# Mutating a minibinder against Duganella azoreductase

The target is FMN-dependent NADH-azoreductase from Duganella.

Target sequence: MNILHIDSCALGDHSTSRQITAAAIAALTAENEQATVLYRDLAASPLSHASGPLLQVISQRWDADIPMNAELRAEALQSASLLQEFQDADVVVLGAPMHNFSVPSTLKAWMDRLLELQLAAGRRPADLHLVLVTAGCTVMGLQSEDELLDNHEIQLKAAFQFMGVSRLHLVRKLHDLAPALVAFQHAA

Starting binder sequence: GYRFELFPAENAFGRRFILVIAFDDDNRPVAVHIIPDLEPDDRRVIEVGDDDYVIYVEDGEVRARRL

All structures here are computed, so every effect on binding is a prediction rather than a measurement.

## Mutant 1: Phe13Thr

Binder Phe13, in a loop, nestles among target Asn2, Ile3, Leu4, Thr36, Leu38, Glu85 and Ala89. Predicted binding shows a loss relative to the incumbent, the best design so far, which here is the starting binder. Thr13 keeps only Leu38, suggesting that a small polar side chain cannot fill the space the ring occupies.

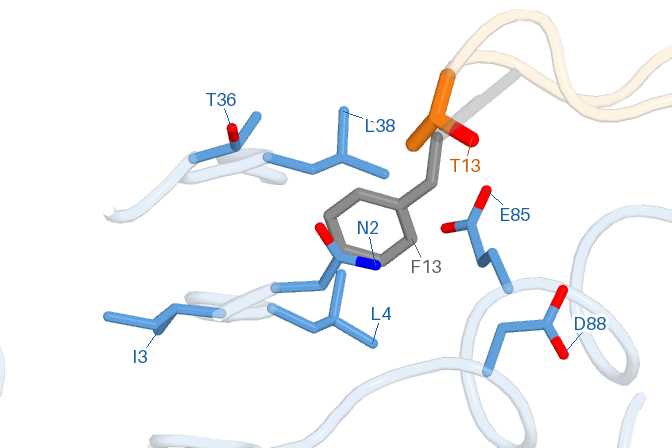
Phe13Thr, with the old side chain gray, the new one orange, and target residues including Leu4, Thr36 and Leu38 blue. The close-ups each come from a single predicted structure, whose polar contacts are dashed; the discussion ignores those that don't recur across predictions.

## Mutant 2: Arg15Phe, Arg28Glu, Val30Leu

Binder Arg15 (strand 2) forms a salt bridge with target Asp88. Loop residue Arg28 pairs with target Asp65 and leans on Trp62, while Val30 (strand 3) makes a backbone hydrogen bond to target Gln60. Judged against the incumbent, the modelled hold is looser. No reliable pose emerges, though removing both positive charges from acidic partners is a plausible cause.

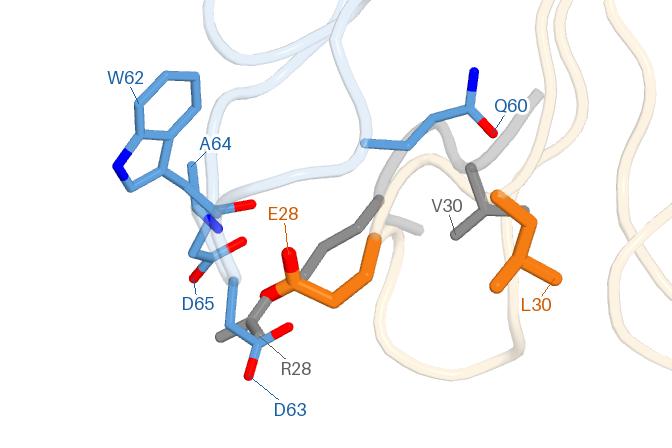
Arg28Glu and Val30Leu near target Gln60, Trp62 and Asp65.

## Mutant 3: Glu5Gln, Leu19Trp, Arg28Tyr

Binder Glu5 (strand 1) forms a salt bridge with target Arg73, Leu19 (strand 2) lies against the target helix at Ala76 and Leu77, and Arg28 meets target Trp62 and Asp65. Logged prediction: binder likely far looser than the incumbent. Its placement is uncertain. The lost charge pairs may matter, and tryptophan may be too bulky beside the helix.

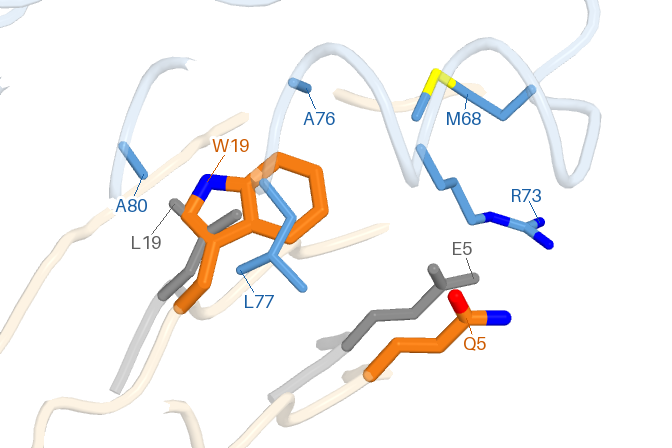
Leu19Trp and Glu5Gln near target Arg73, Ala76 and Leu77.

## Mutant 4: Phe17Met

Binder Phe17, on strand 2, covers target Leu77, Ala80, Ser81 and Gln84. Computed binding comes out at parity with the incumbent, which stays in place. Met17 reaches only Ala80 and Gln84, and contacts shift elsewhere, with binder Ile21 now meeting target Val57. A flexible hydrophobic chain appears to be an adequate substitute for this ring.

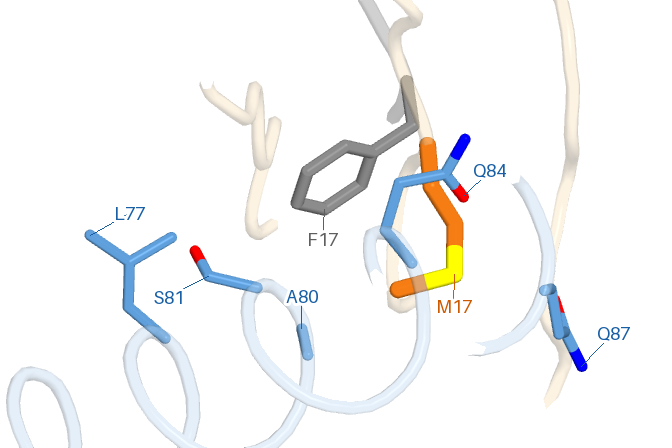
Phe17Met beside target Leu77, Ala80, Ser81 and Gln84.

## Mutant 5: Glu5Arg, Glu10Asp, Ala12Ser

Binder Glu5 pairs with target Arg73, Glu10 on the same strand grazes target Ser81, and loop residue Ala12 rests on target Leu38. Against the incumbent, the predicted hold is far looser. There is no dependable pose to inspect. Repulsion between the new arginine and target Arg73 is a reasonable suspect, but the other mutations may contribute.

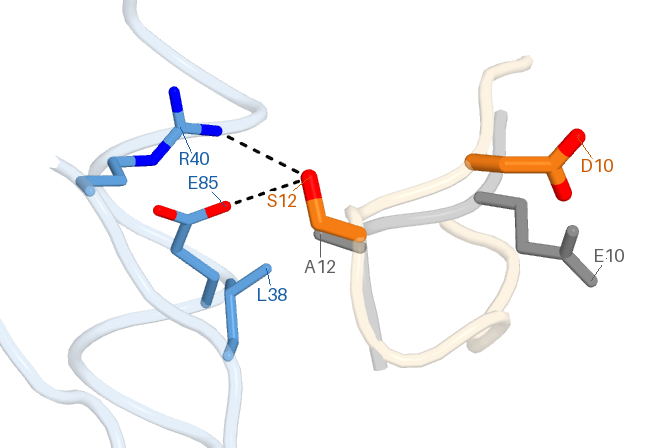
Ala12Ser and Glu10Asp near target Leu38, Arg40 and Glu85.

## Mutant 6: Val32Glu

Binder Val32, on strand 3, lightly brushes target Leu117, Ala120 and Ala121. Logged prediction: binder likely looser than the incumbent. Glu32 presses against Leu117, and binder Asn11 loses its hydrogen bond to target Asp88. A carboxylate probably pays for shedding water in these nonpolar surroundings.

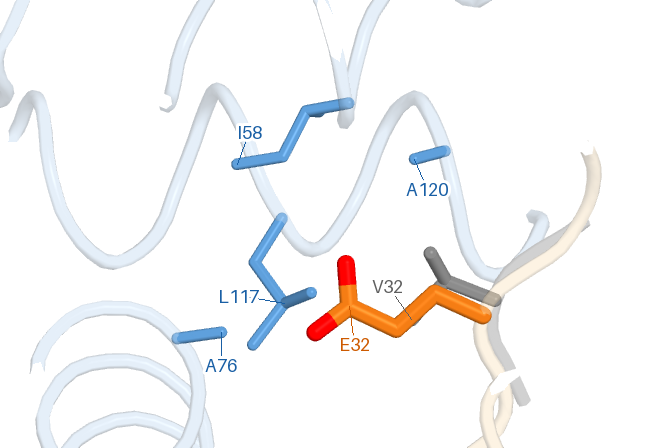
Val32Glu among target Ile58, Ala76, Leu117 and Ala120.

## Mutant 7: Asp37Ala

Binder Asp37 sits in a loop with no lasting target contact. The binding prediction is level with the incumbent, so aspartate stays. Ala37 also finds no steady partner, which probably explains why removing the charge matters little.

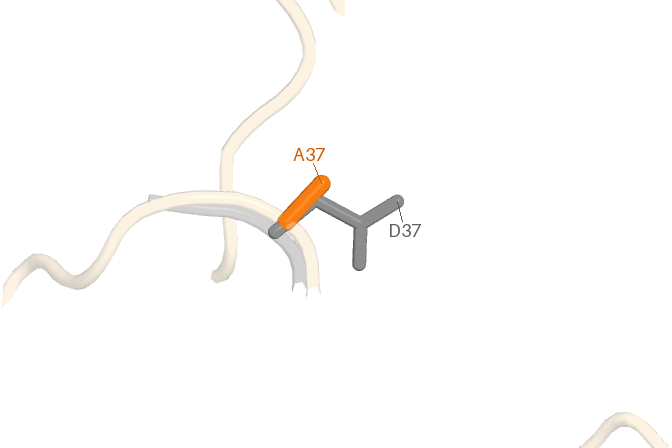
Asp37Ala, with no target residue near enough to draw.

## Mutant 8: Glu5Leu, Phe13Arg, Arg28Ala

Binder Glu5 and Arg28 pair with target Arg73 and Asp65, respectively, and Phe13 fills the patch around target Leu4 and Leu38. The mutant's computed hold is looser than the incumbent's.

Leu5 touches target Met68, while Ala28 has no stable contact. Arg13 lies against target Asn2 and Leu38 and hydrogen bonds to Thr36 and the Ile3 backbone. These bonds apparently do not repay the lost aromatic packing and salt bridges.

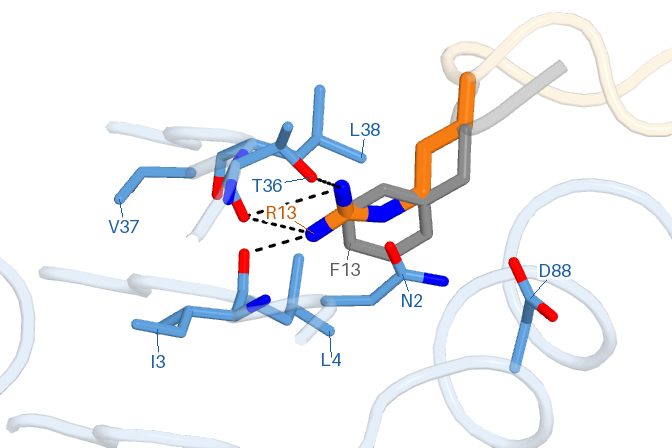
Phe13Arg near target Asn2, Ile3, Thr36 and Leu38.

## Mutant 9: Arg28Leu

Binder Arg28, which contacts target Trp62 and Asp65, now changes alone. Logged prediction: binder likely on par with the incumbent, which is retained. Leu28 only skims Asp65. The salt bridge therefore seems dispensable, perhaps because water competes for it, and the earlier losses involving Arg28 more likely reflect the accompanying mutations or the particular replacement.

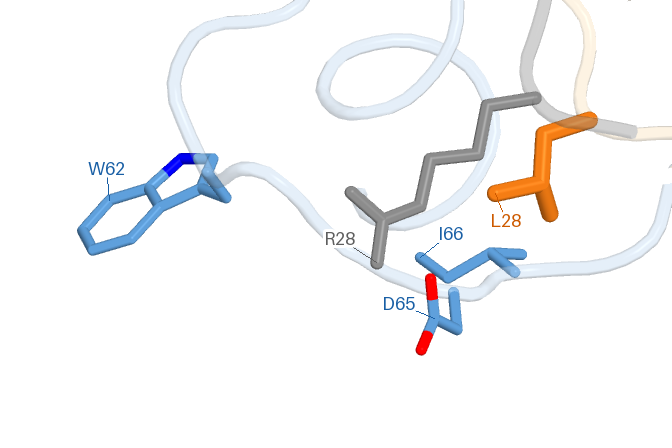
Arg28Leu beside target Trp62, Asp65 and Ile66.

## Mutant 10: Phe23Tyr

Binder Phe23, on strand 2, rests against target Met68. Modelled binding matches the incumbent's, and the mutation is not kept. Tyr23 preserves the contact, so the added hydroxyl seems to be accommodated without offering anything useful.

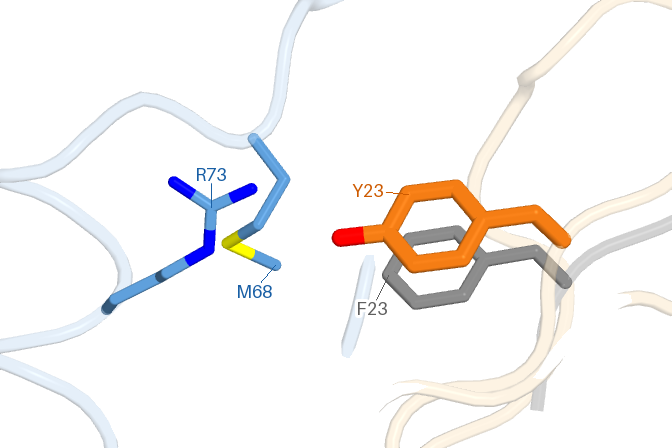
Phe23Tyr near target Met68 and Arg73.

## Mutant 11: Asn11Asp, Phe13Met, Leu19Met

Binder Asn11 (strand 1) touches target Gln84 and Glu85 and hydrogen bonds to Asp88. Binder Phe13 occupies the target's Leu38 patch, and Leu19 meets target Ala76 and Leu77. Judged against the incumbent, the predicted hold is far looser. The complex cannot be modelled with confidence. Asp11 would bring negative charge to an acidic surface, possibly compounding the loss of the Phe13 ring.

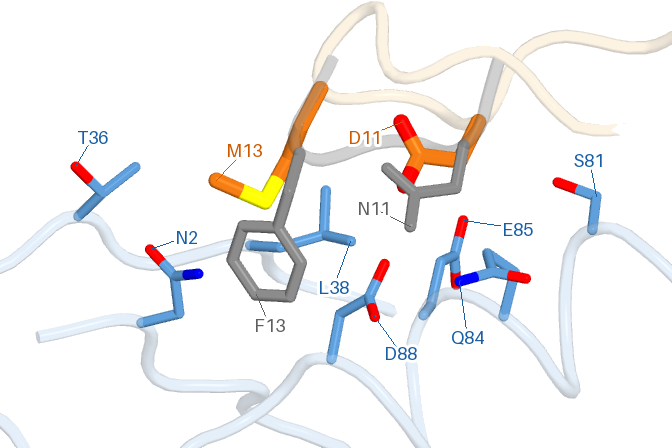
Phe13Met and Asn11Asp near target Leu38, Glu85 and Asp88.

## Mutant 12: Phe17Ser, Arg28Val, Val32Lys

Binder Phe17 spans the target helix from Leu77 to Gln84, Arg28 meets target Trp62 and Asp65, and Val32 grazes the target around Leu117. Logged prediction: binder likely far looser than the incumbent. No trustworthy arrangement results. Serine may leave the helix uncovered, while lysine, like glutamate before it, puts a charge near nonpolar residues.

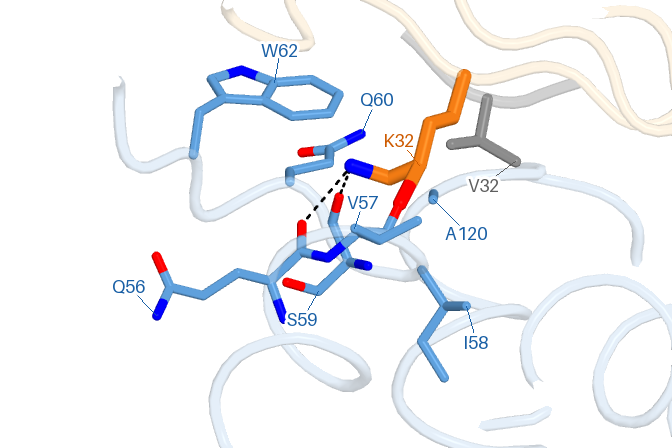
Val32Lys near target Val57, Ile58, Gln60 and Ala120.

## Mutant 13: Arg15Lys

Binder Arg15 lies against target Asp88 in a salt bridge. The computed result for binding is parity with the incumbent, so arginine remains. Lys15 still touches Asp88 without the bridge, suggesting that this exact pairing is not essential.

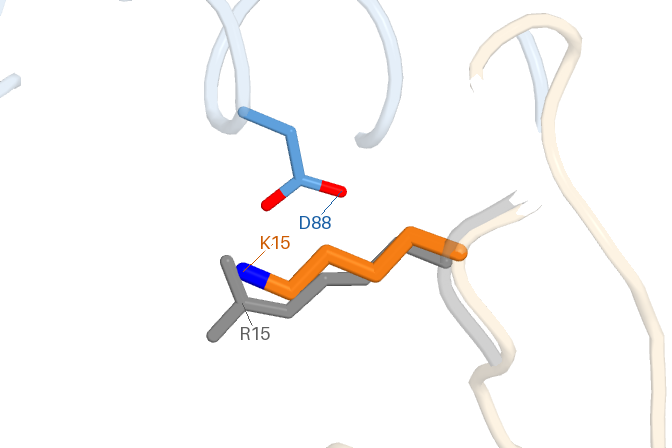
Arg15Lys beside target Asp88.

## Mutant 14: Asn11Gln

Binder Asn11 contacts target Gln84 and Glu85 and hydrogen bonds to Asp88. Against the incumbent, the predicted hold is firmer, and this mutant takes its place. Gln11 keeps the same partners, while binder Arg28 eases off target Trp62. The longer side chain may position its neutral amide more comfortably, but the contacts alone do not explain the gain.

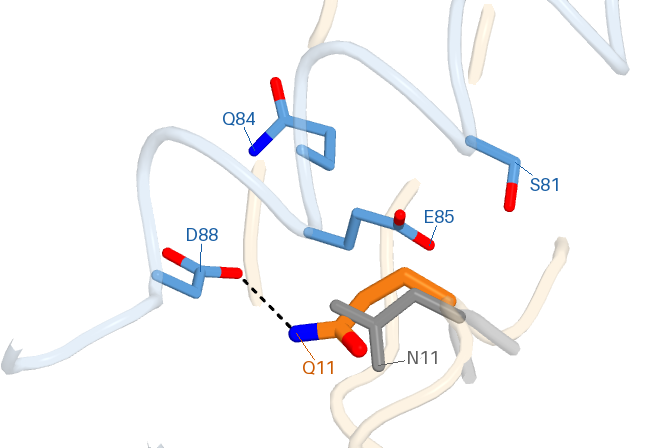
Asn11Gln beside target Ser81, Gln84, Glu85 and Asp88.

## Mutant 15: Ala12Gly, Arg28His, Val32Leu

In the new incumbent, binder Ala12 rests on target Leu38, Arg28 just reaches target Trp62, and Val32 has only glancing contacts, including target Val57, Gln60 and Leu117. Logged prediction: binder likely tighter than the incumbent. All three mutations are carried forward.

Gly12 makes a backbone hydrogen bond to target Glu85. His28 sits against target Ala64 and hydrogen bonds to its backbone. Leu32 settles onto target Val57 and Gln60, with a backbone hydrogen bond to the latter, and binder Pro29 trades target Val57 for Met68. Fuller packing and new hydrogen bonds may both help, though no single mutation can be credited.

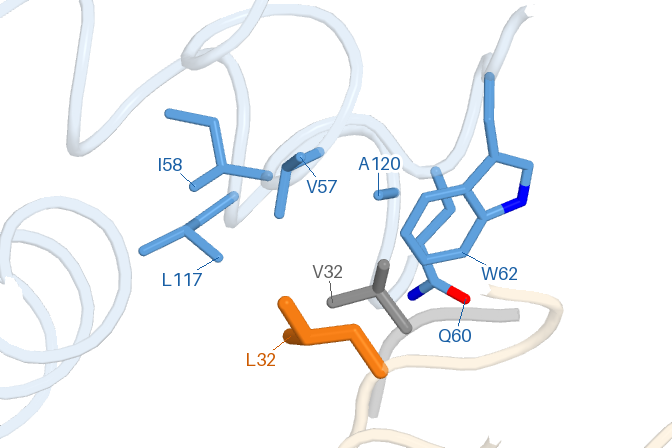
Val32Leu among target Val57, Gln60, Trp62 and Leu117.

## Mutant 16: Phe23Val, Ala31Gly, Gly49Asp

Binder Phe23 leans on target Met68, Ala31 (strand 3) skims target Gln60 and Trp62, and loop residue Gly49 has no steady partner. Predicted binding shows a loss relative to the incumbent. Val23 scarcely reaches Met68, although binder Asn27 gains hydrogen bonds to that residue's backbone. Contacts at Gly31 and Asp49 are unchanged, making the missing ring the likeliest cause.

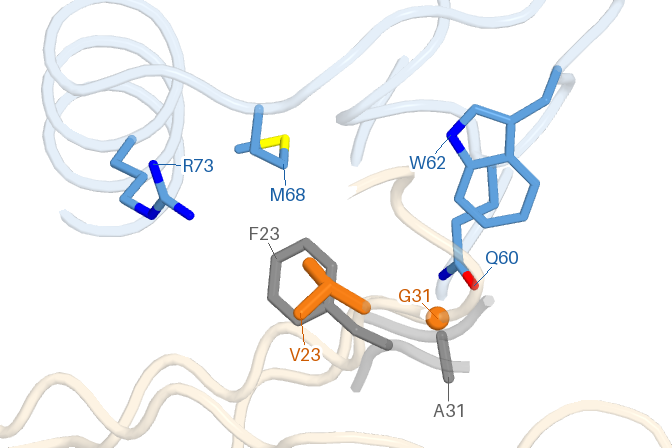
Phe23Val and Ala31Gly near target Gln60, Trp62 and Met68.

## Mutant 17: Phe4Met, Ala31Gly, Asp52Arg

Binder Phe4 (strand 1) and Asp52 (strand 5) make no consistent target contact, and Ala31 brushes target Gln60 and Trp62. Judged against the incumbent, the modelled hold is firmer, and all three mutations are kept. None of the new residues gains a partner, but binder Ile21 now meets target Met68. A subtle adjustment of the sheet is possible, though the contacts leave the cause unclear.

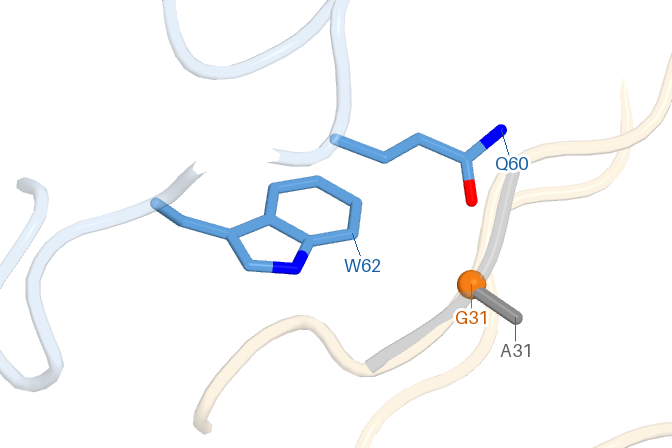
Ala31Gly beside target Gln60 and Trp62.

## Mutant 18: Glu5Gln, Gln11His, His28Leu

Binder Glu5 pairs with target Arg73, Gln11 hydrogen bonds to target Asp88, and His28 bonds to the backbone of target Ala64. Logged prediction: binder likely far looser than the incumbent.

Gln5 hardly meets Arg73, Leu28 exchanges Ala64 for contact with target Asp65, and binder Phe7 leaves target Leu77. His11 keeps the Asp88 bond and also touches target Ser81. The lost salt bridge and Ala64 bond are plausible causes, although histidine may also fit poorly.

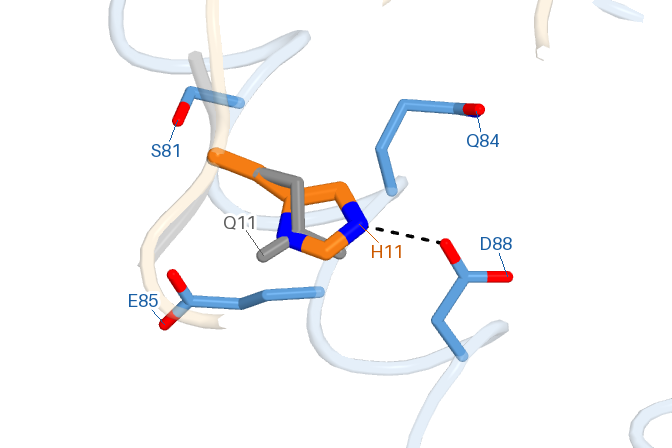
Gln11His beside target Ser81, Gln84, Glu85 and Asp88.

## The final design

Mutant 17 is the overall best and is predicted to bind far better than the starting binder. It carries Phe4Met, Asn11Gln, Ala12Gly, Arg28His, Ala31Gly, Val32Leu and Asp52Arg.

Final binder sequence: GYRMELFPAEQGFGRRFILVIAFDDDNHPVGLHIIPDLEPDDRRVIEVGDDRYVIYVEDGEVRARRL

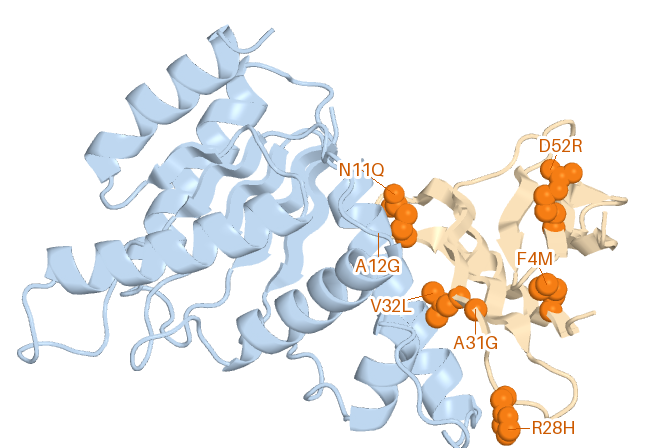
The final complex, with the target pale blue, the binder pale orange and side chains that differ from the start as orange spheres.

## What this target wants from a binder

The predictions favor a hydrophobic sheet face, with binder Phe7, Phe17, Leu19 and Ile34 along the target helix from Arg73 to Gln84. Methionine also serves at position 17. They favor phenylalanine at binder position 13, in the patch around target Leu4 and Leu38, and phenylalanine or tyrosine at 23, against target Met68.

Among polar contacts, glutamine at binder position 11, facing target Asp88, is the only predicted gain traced to a single mutation. Binder Glu5 looks worth keeping opposite target Arg73, since every mutant replacing it fares worse, although none changes it alone. Binder Gly12, His28 and Leu32 are favored as a group, as are Met4, Gly31 and Arg52. Position 15 accepts arginine or lysine beside target Asp88.

The predictions disfavor shrinking binder Phe13 to threonine or placing glutamate at 32. Combined mutations also argue, less directly, against lysine at 32, aspartate at 11, tryptophan at 19 and small side chains at 17 or 23.